Reshaping a minibinder against a YCII-related protein

The starting design is an 80-residue helical minibinder that lays its first two helices against a helical face of its target, reaching a neighboring strand as well. The target is a YCII-related domain-containing protein from Nocardioides, possibly just one domain of it.

Target sequence: MNFLLLLGGPDHHDRWDALSKDERDQAHADFIAFEKALVERGTRLAGDAVGRPETARTIHTDGTVTEGPFAESVEQLGGFILIDVPTIDDATELADLLPKRFATEIRPCLEVKLS

Starting binder: SALAILDAMLELSDPTVAFFLKSFAQFFQEEFKDIAPDIVQKVLEFKRRGGTDPEEAKRIIRRAKRILERERERERERER

Structure prediction before any mutation:
């Protein structure tokens, strides 16, 4: 099953930039530990870090375009990882390896076929 | 340690290693700015052009590892 992991939290980019070297090194190690555990249970399909909320553009349902994210929130999106693992419990256990300073949402994908 | 991070990166799958090289650019800047500025330049260039070649990424990481190993050997020699 495909799961979308959404990583972020309050003031995400500012909090990342304020980390000490040791805290960043630990976060880097945590991401690698996640990837090593993931390949034993499934596959990484995609992932990236995303820019600050003010770099976004939103096209609204009435067709208007604004700068900024889809909805105002105290939780800022910092990145995403798309994974293929057997169950949501597998996805949850893997996500627990990610750096503790992130909130991680685990969302099952509907896996809509386009062909 | 920095060596442990580099070793762990070399164990990553081919699609993943190029992504992590780009994502960890700050790690390379902090570890190599003084001892191997050319490694920092290679990482930043790889990131700037959106590099995806896993073998190129691994070559950069292996070179960084060799340089860091040599630097730690020099440190041990100075400490006696």
């Amino acid at each position: 099953m495909n799961f979308l992991l959404l990583l972020g939290g309050p003031d995400h980019h500012d909090r990342w930039d304020a980390l000490s070297k040791d805290e960043r090194d630990q976060a880097h190690a945590d991401f690698i530990a996640f990837e090593k555990a993931l390949v034993e249970r499934g596959t990484r399909l995609a992932g990236d870090a995303v820019g600050r909320p003010e770099t976004a553009r939103t096209i609204h349902t009435d067709g208007t375009v604004t700068e900024g994210p889809f909805a105002e929130s105290v939780e800022q999106l910092g990145g995403f990882i798309l994974i293929d693992v057997p169950t949501i419990d597998d996805a949850t256990e893997l996500a627990d390896l990610l750096p503790k300073r992130f909130a991680t949402e685990i969302r099952p994908c509907l896996e809509v076929k386009l062909s | 340690s920095a060596l442990a991070i580099l070793d762990a990166m070399l164990e990553l799958s081919d699609p993943t290693v190029a992504f992590f090289l780009k994502s960890f650019a700050q790690f390379f800047q902090e570890e190599f700015k003084d001892i191997a500025p050319d490694i920092v330049q290679k990482v930043l260039e790889f990131k700037r052009r959106g590099g995806t070649d896993p073998e190129e990424a691994k070559r950069i990481i292996r070179r960084a590892k060799r340089i860091l190993e040599r630097e730690r050997e020099r440190e041990r020699e100075r400490e006696r």

In the middle of the interface, binder Phe20 and Phe24 cover a patch formed by the target's His28, Phe31, Ile32 and Glu35. Binder Phe19 reaches the strand at target Arg44, Gly47 and Asp48. Around them, binder Glu11, Glu30 and Glu31 form salt bridges with target Lys36, Arg24 and Lys21, respectively.

All structures and binding changes here are computed, and none is confirmed by measurement. Each trial makes one or more swaps in the parent, the best design so far. Residues belong to the binder unless identified as the target's.

Trial 1. Q: How does a variant with Ala8 to Pro, Leu12 to Met and Glu31 to Lys stack up against the parent? A: Behind it in predicted binding. In the parent, these positions meet target Ile32, Glu35 and Lys21, respectively, but the variant has no reliable placement. Proline may disturb the first helix, and lysine reverses a salt-bridging charge, though neither effect is isolated.

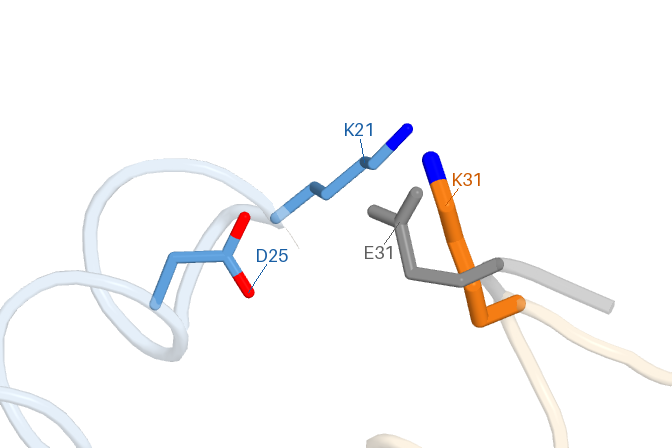
Glu31 to Lys near target Lys21 and Asp25, with the old side chain gray, the new one orange and target residues blue. The close-ups each come from a single predicted structure, whose polar contacts are dashed; the text goes by what most predictions agree on, which may be fewer bonds.

Trial 2. Q: How does Glu31 to Ile alone affect the binder? A: It probably underperforms the parent. Glu31 pairs with target Lys21 while sitting near the like charge of target Asp25. The new pose is uncertain, but giving up a salt bridge with no polar contact to replace it could be the cost.

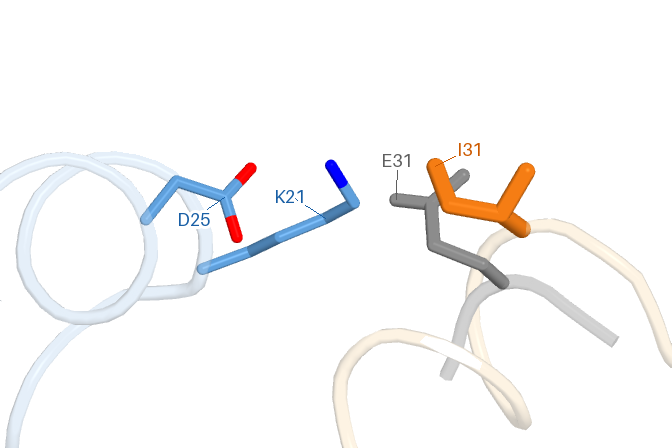
Glu31 to Ile beside target Lys21 and Asp25.

Trial 3. Q: True or false: Phe24 to Lys weakens binding? A: True, the prediction says. Phe24 rests against target His28 and Ile32, and with lysine no clear binding arrangement emerges. A flexible, charged chain is probably a poor substitute for a broad nonpolar ring here.

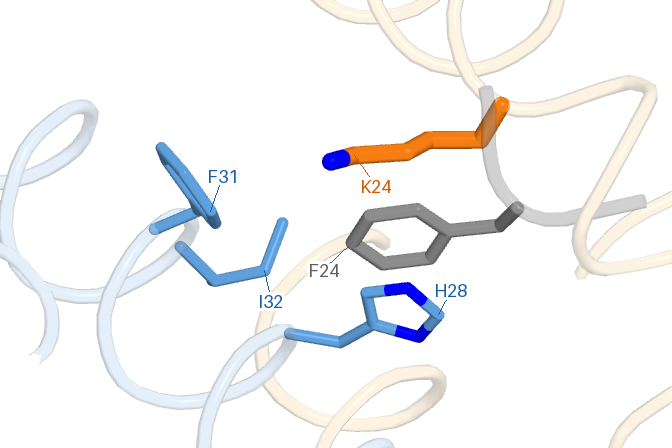
Phe24 to Lys near target His28, Phe31 and Ile32.

Trial 4. Q: Where do Glu11 to Val, Phe19 to Tyr and Phe27 to Tyr together leave the design? A: Behind the parent, as modelled. Valine cannot keep the salt bridge to target Lys36. Hydroxyls are added to Phe19, on the target's strand, and Phe27, which only grazes target Asp25 and His28. With the pose unresolved, no single swap can be blamed.

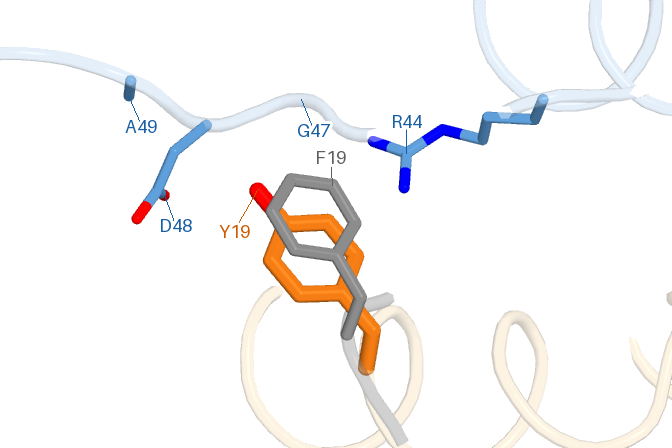
Phe19 to Tyr by target Arg44, Gly47 and Asp48.

Trial 5. Q: What does Ile5 to Lys do to binding? A: It is expected to weaken it. Ile5 leans on target Asp25, so a positive charge might seem a natural fit, yet the variant finds no dependable pose. Isoleucine's compact nonpolar bulk may matter more than a possible charge pair.

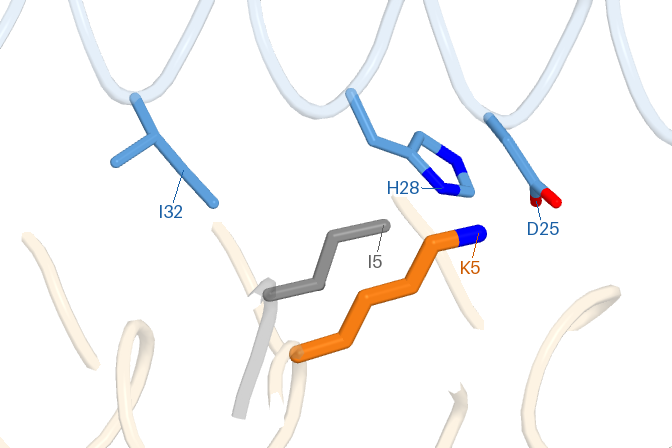
Ile5 to Lys near target Asp25, His28 and Ile32.

Trial 6. Q: True or false: Leu12 to Ile makes a weaker binder? A: False; predicted binding barely shifts, and the parent stays. Leu12 lies in a loop against target Glu35. Isoleucine offers similar size and chemistry, though its placement is too uncertain to say the contact survives.

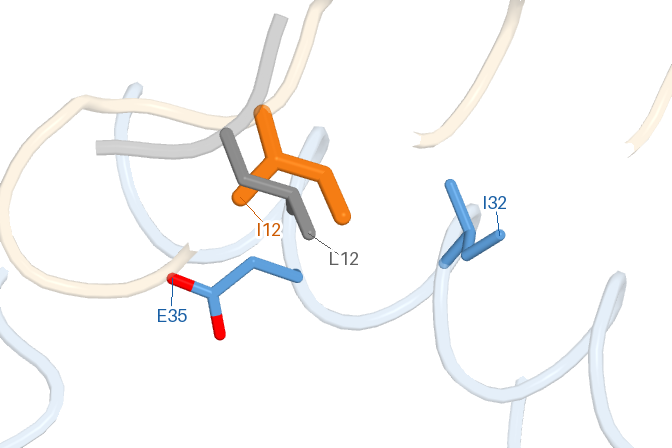
Leu12 to Ile beside target Ile32 and Glu35.

Trial 7. Q: How do Met9 to Trp, Phe27 to Asp and Glu31 to Arg compare with the parent? A: Together they fall behind in computed binding. Met9 only brushes target Ile32. Aspartate brings a negative charge near target Asp25, and arginine a positive one near target Lys21. Repulsion is plausible, but there is no trustworthy pose to check.

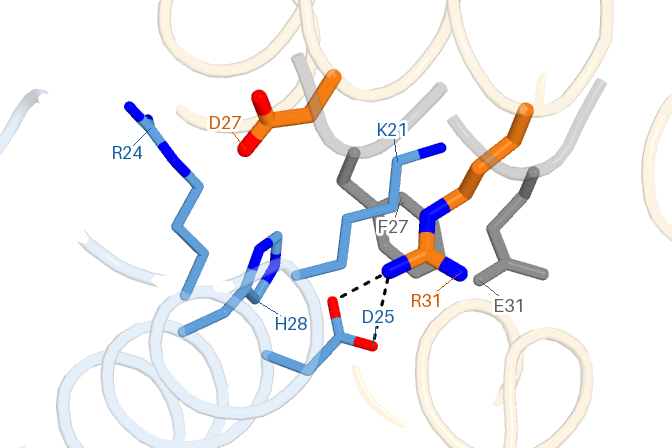
Glu31 to Arg and Phe27 to Asp among target Lys21, Arg24, Asp25 and His28.

Trial 8. Q: What is the effect of Phe19 to Trp? A: It probably matches the parent, which is kept. Tryptophan still covers target Arg44 and Gly47, trading contact with target Asp48 for a hydrogen bond to that glycine's backbone. The strand seems to accept either ring.

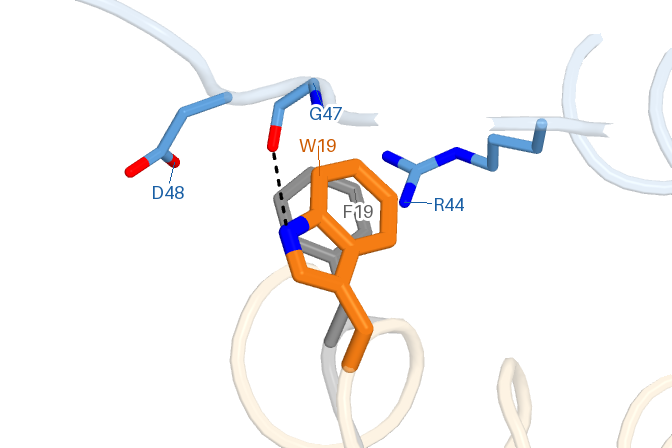
Phe19 to Trp against target Arg44, Gly47 and Asp48.

Trial 9. Q: True or false: Phe20 to Leu weakens binding? A: False, it is predicted to bind more strongly and becomes the parent. Phe20 touches target Phe31, Ile32 and Glu35, whereas leucine keeps only the glutamate. Elsewhere, Leu12 gains contact with target Lys36. The contacts alone don't explain the gain, though a smaller side chain may let the helices settle better.

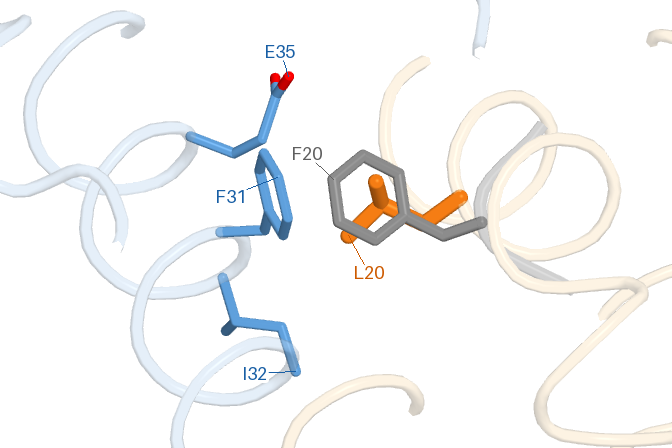
Phe20 to Leu near target Phe31, Ile32 and Glu35.

Trial 10. Q: How does Thr16 to Tyr measure up? A: Far behind the parent in predicted binding. Threonine sits against target Glu35, and the tyrosine variant cannot be placed with confidence. The large ring probably crowds a spot suited to something small.

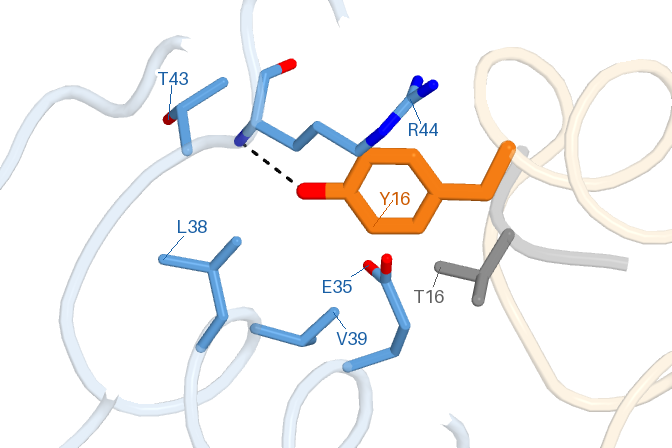
Thr16 to Tyr near target Glu35, Val39 and Arg44.

Trial 11. Q: How do Ala8 to Val, Phe19 to Leu and Phe27 to Ile affect the binder? A: It probably underperforms the parent by a wide margin. Valine adds bulk against target Ile32, while aromatic rings vanish from the target's strand and from beside its His28. Any of these might hurt, and the uncertain pose cannot separate them.

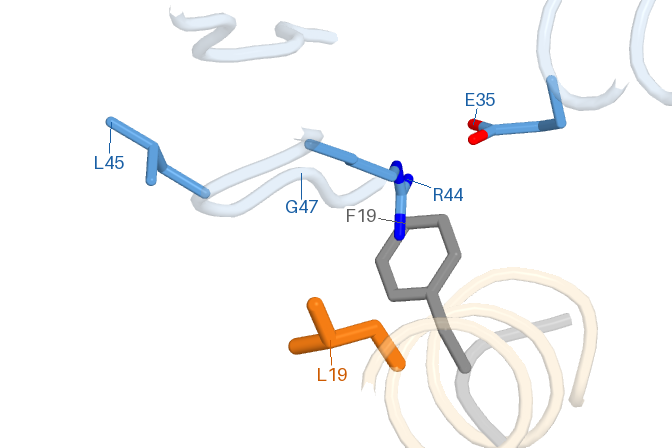
Phe19 to Leu by target Glu35, Arg44 and Gly47.

Trial 12. Q: True or false: Phe24 to Thr makes a weaker binder? A: True, much weaker in the prediction. In this parent, Phe24 spans target His28, Phe31 and Ile32. No convincing pose remains with threonine, which is likely too short and polar to cover that patch.

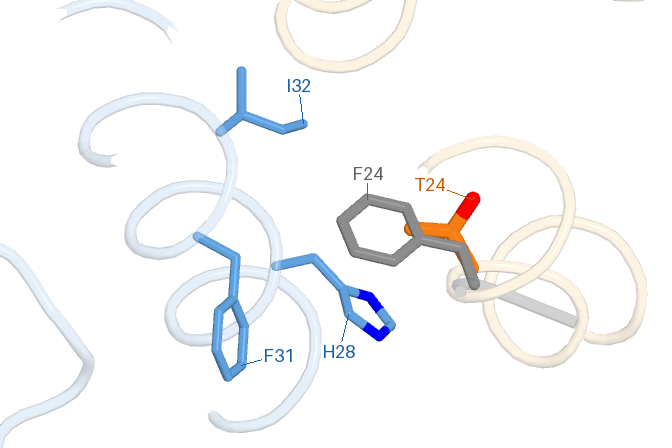
Phe24 to Thr facing target His28, Phe31 and Ile32.

Trial 13. Q: How does Glu30 to Asp stack up? A: Roughly level in modelled binding, so the parent stands. The shorter acid hardly reaches target Arg24, losing the salt bridge, and Gln26 drops a hydrogen bond that this parent makes to target Trp16. Neither link appears essential.

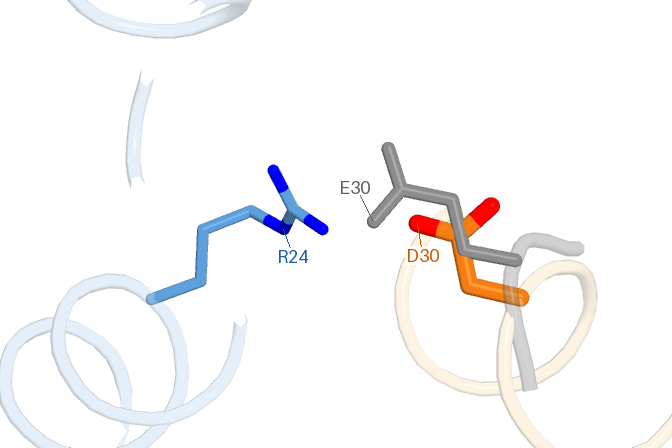
Glu30 to Asp beside target Arg24.

Trial 14. Q: What does Glu30 to Pro do? A: It is expected to weaken binding greatly, and leaves the pose undetermined. The salt bridge to target Arg24 goes, but aspartate loses that too at little cost. The likelier problem is that proline, lacking a backbone amide hydrogen, disrupts the second helix.

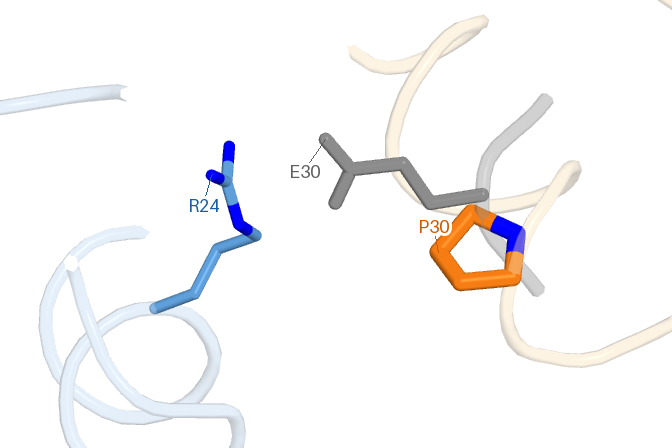
Glu30 to Pro next to target Arg24.

Trial 15. Q: True or false: Phe19 to Met weakens binding? A: True, as computed. Methionine holds on to target Arg44 but loses target Gly47, and a new salt bridge from binder Lys47 to target Asp48 does not make up the difference. A flat ring probably covers the glycine's exposed backbone better.

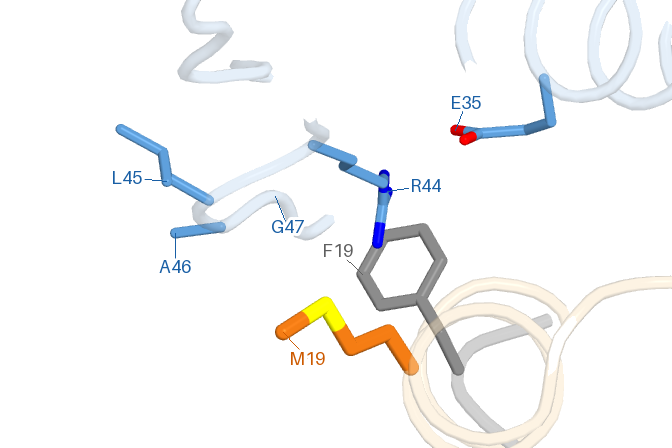
Phe19 to Met near target Arg44, Leu45 and Gly47.

Trial 16. Q: Where do Thr16 to Gly, Phe24 to Leu and Thr52 to Lys put the design? A: Far behind the parent in predicted binding, with no settled pose. Glycine removes the side chain meeting target Glu35 and may loosen the helix, while leucine offers the central patch less surface. Thr52, in a loop, has no lasting target contact to lose. The individual costs are unknown.

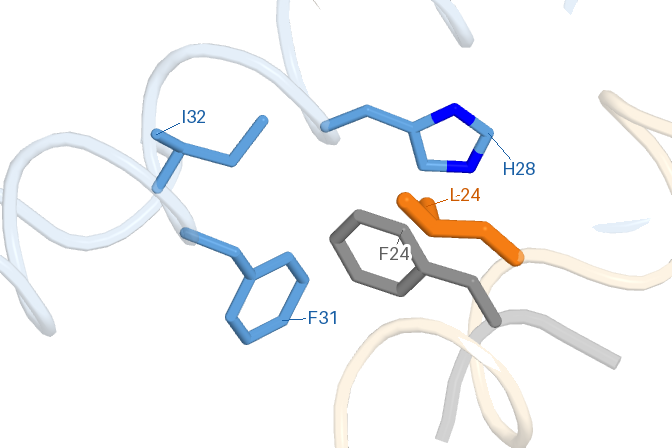
Phe24 to Leu facing target His28, Phe31 and Ile32.

Trial 17. Q: What is the combined effect of Pro15 to Asp, Leu20 to Tyr and Glu31 to Gln? A: The variant probably underperforms the parent. Tyrosine touches target Phe31 and hydrogen bonds to target Glu35, but Thr16 loses its contact with that glutamate. Glutamine forfeits the salt bridge to target Lys21, and position 15 loses its faint touch on target Arg44. Packing also shifts at Leu12, Phe19 and Gln26, so the cause is unclear.

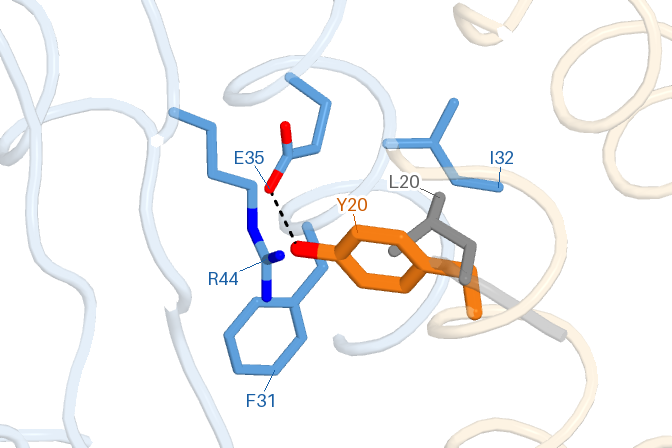
Leu20 to Tyr among target Phe31, Ile32 and Glu35.

Trial 18. Q: True or false: Phe27 to Tyr alone weakens binding? A: False, predicted binding strengthens, and this becomes the parent. The ring keeps its contact with target His28 and now also lies against target Arg24 and Asp25, hydrogen bonding to the aspartate. That likely outweighs losing the bond from Gln26 to target Trp16. The same swap appears in trial 4, where its companions may mask a benefit.

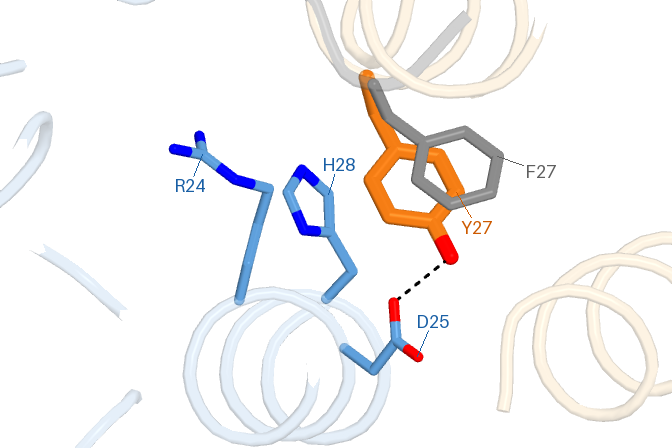
Phe27 to Tyr beside target Arg24, Asp25 and His28.

Trial 19. Q: How do Thr16 to Ser, Glu30 to Ile and Glu31 to Tyr stack up against the parent? A: Ahead of it in predicted binding, and all three are kept. Serine stays against target Glu35 and adds a hydrogen bond to it. Isoleucine rests on target Arg24, where this parent's Glu30 makes no consistent contact. Tyrosine gives up the salt bridge to target Lys21 but turns a likely repulsion with target Asp25 into a hydrogen bond. Elsewhere, Gln26 regains target Trp16, binder Lys47 pairs with target Asp48, and Glu11 loses target Lys36. The credit belongs to the set.

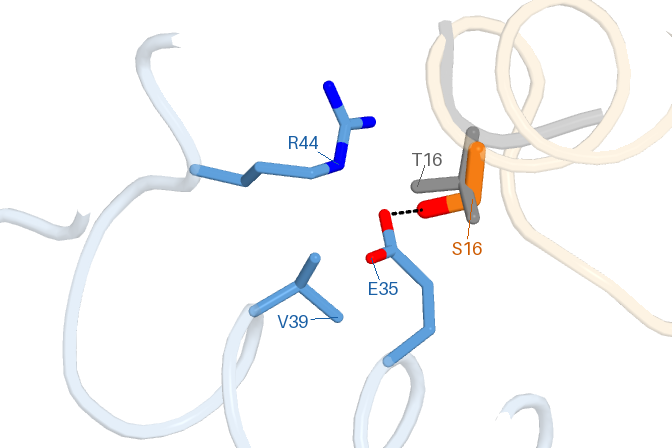
Thr16 to Ser near target Glu35, Val39 and Arg44.

The best design overall carries Thr16 to Ser, Phe20 to Leu, Phe27 to Tyr, Glu30 to Ile and Glu31 to Tyr. It is predicted to bind far better than the start, with a confidently modelled interface.

Final binder: SALAILDAMLELSDPSVAFLLKSFAQYFQIYFKDIAPDIVQKVLEFKRRGGTDPEEAKRIIRRAKRILERERERERERER

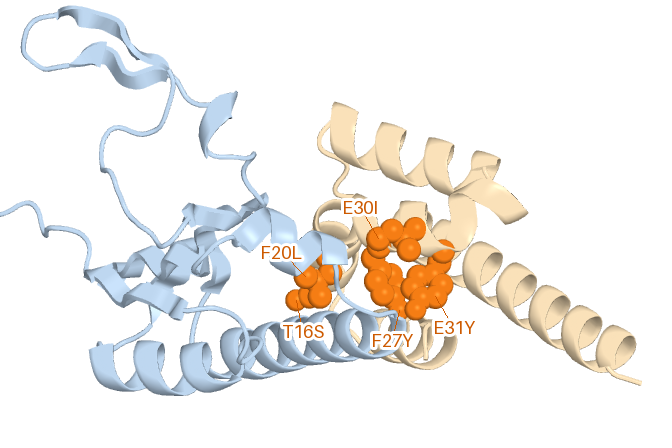
The final complex, with the target pale blue, the binder pale orange and side chains that differ from the start as orange spheres.

So what does this target want? The predictions favor a nonpolar center: Phe24 over target His28, Phe31 and Ile32, a modestly sized Leu20 beside it, and Ile5 on the first helix. Position 19 does best with a flat ring, phenylalanine or tryptophan, against target Arg44 and Gly47.

Around that center, they favor uncharged hydroxyl groups facing the target's acids. Tyr27 at target Asp25 has the clearest support. Tyr31 at the same aspartate and Ser16 at target Glu35 are supported only as a set with Ile30, which lies against target Arg24. The starting salt bridges can be traded away in this setting, although simply putting isoleucine at 31 is predicted to cost binding.

The predictions argue against lysine at 5 or 24, a small polar residue at 24, methionine at 19, a bulky ring at 16 and proline in the helix at 30.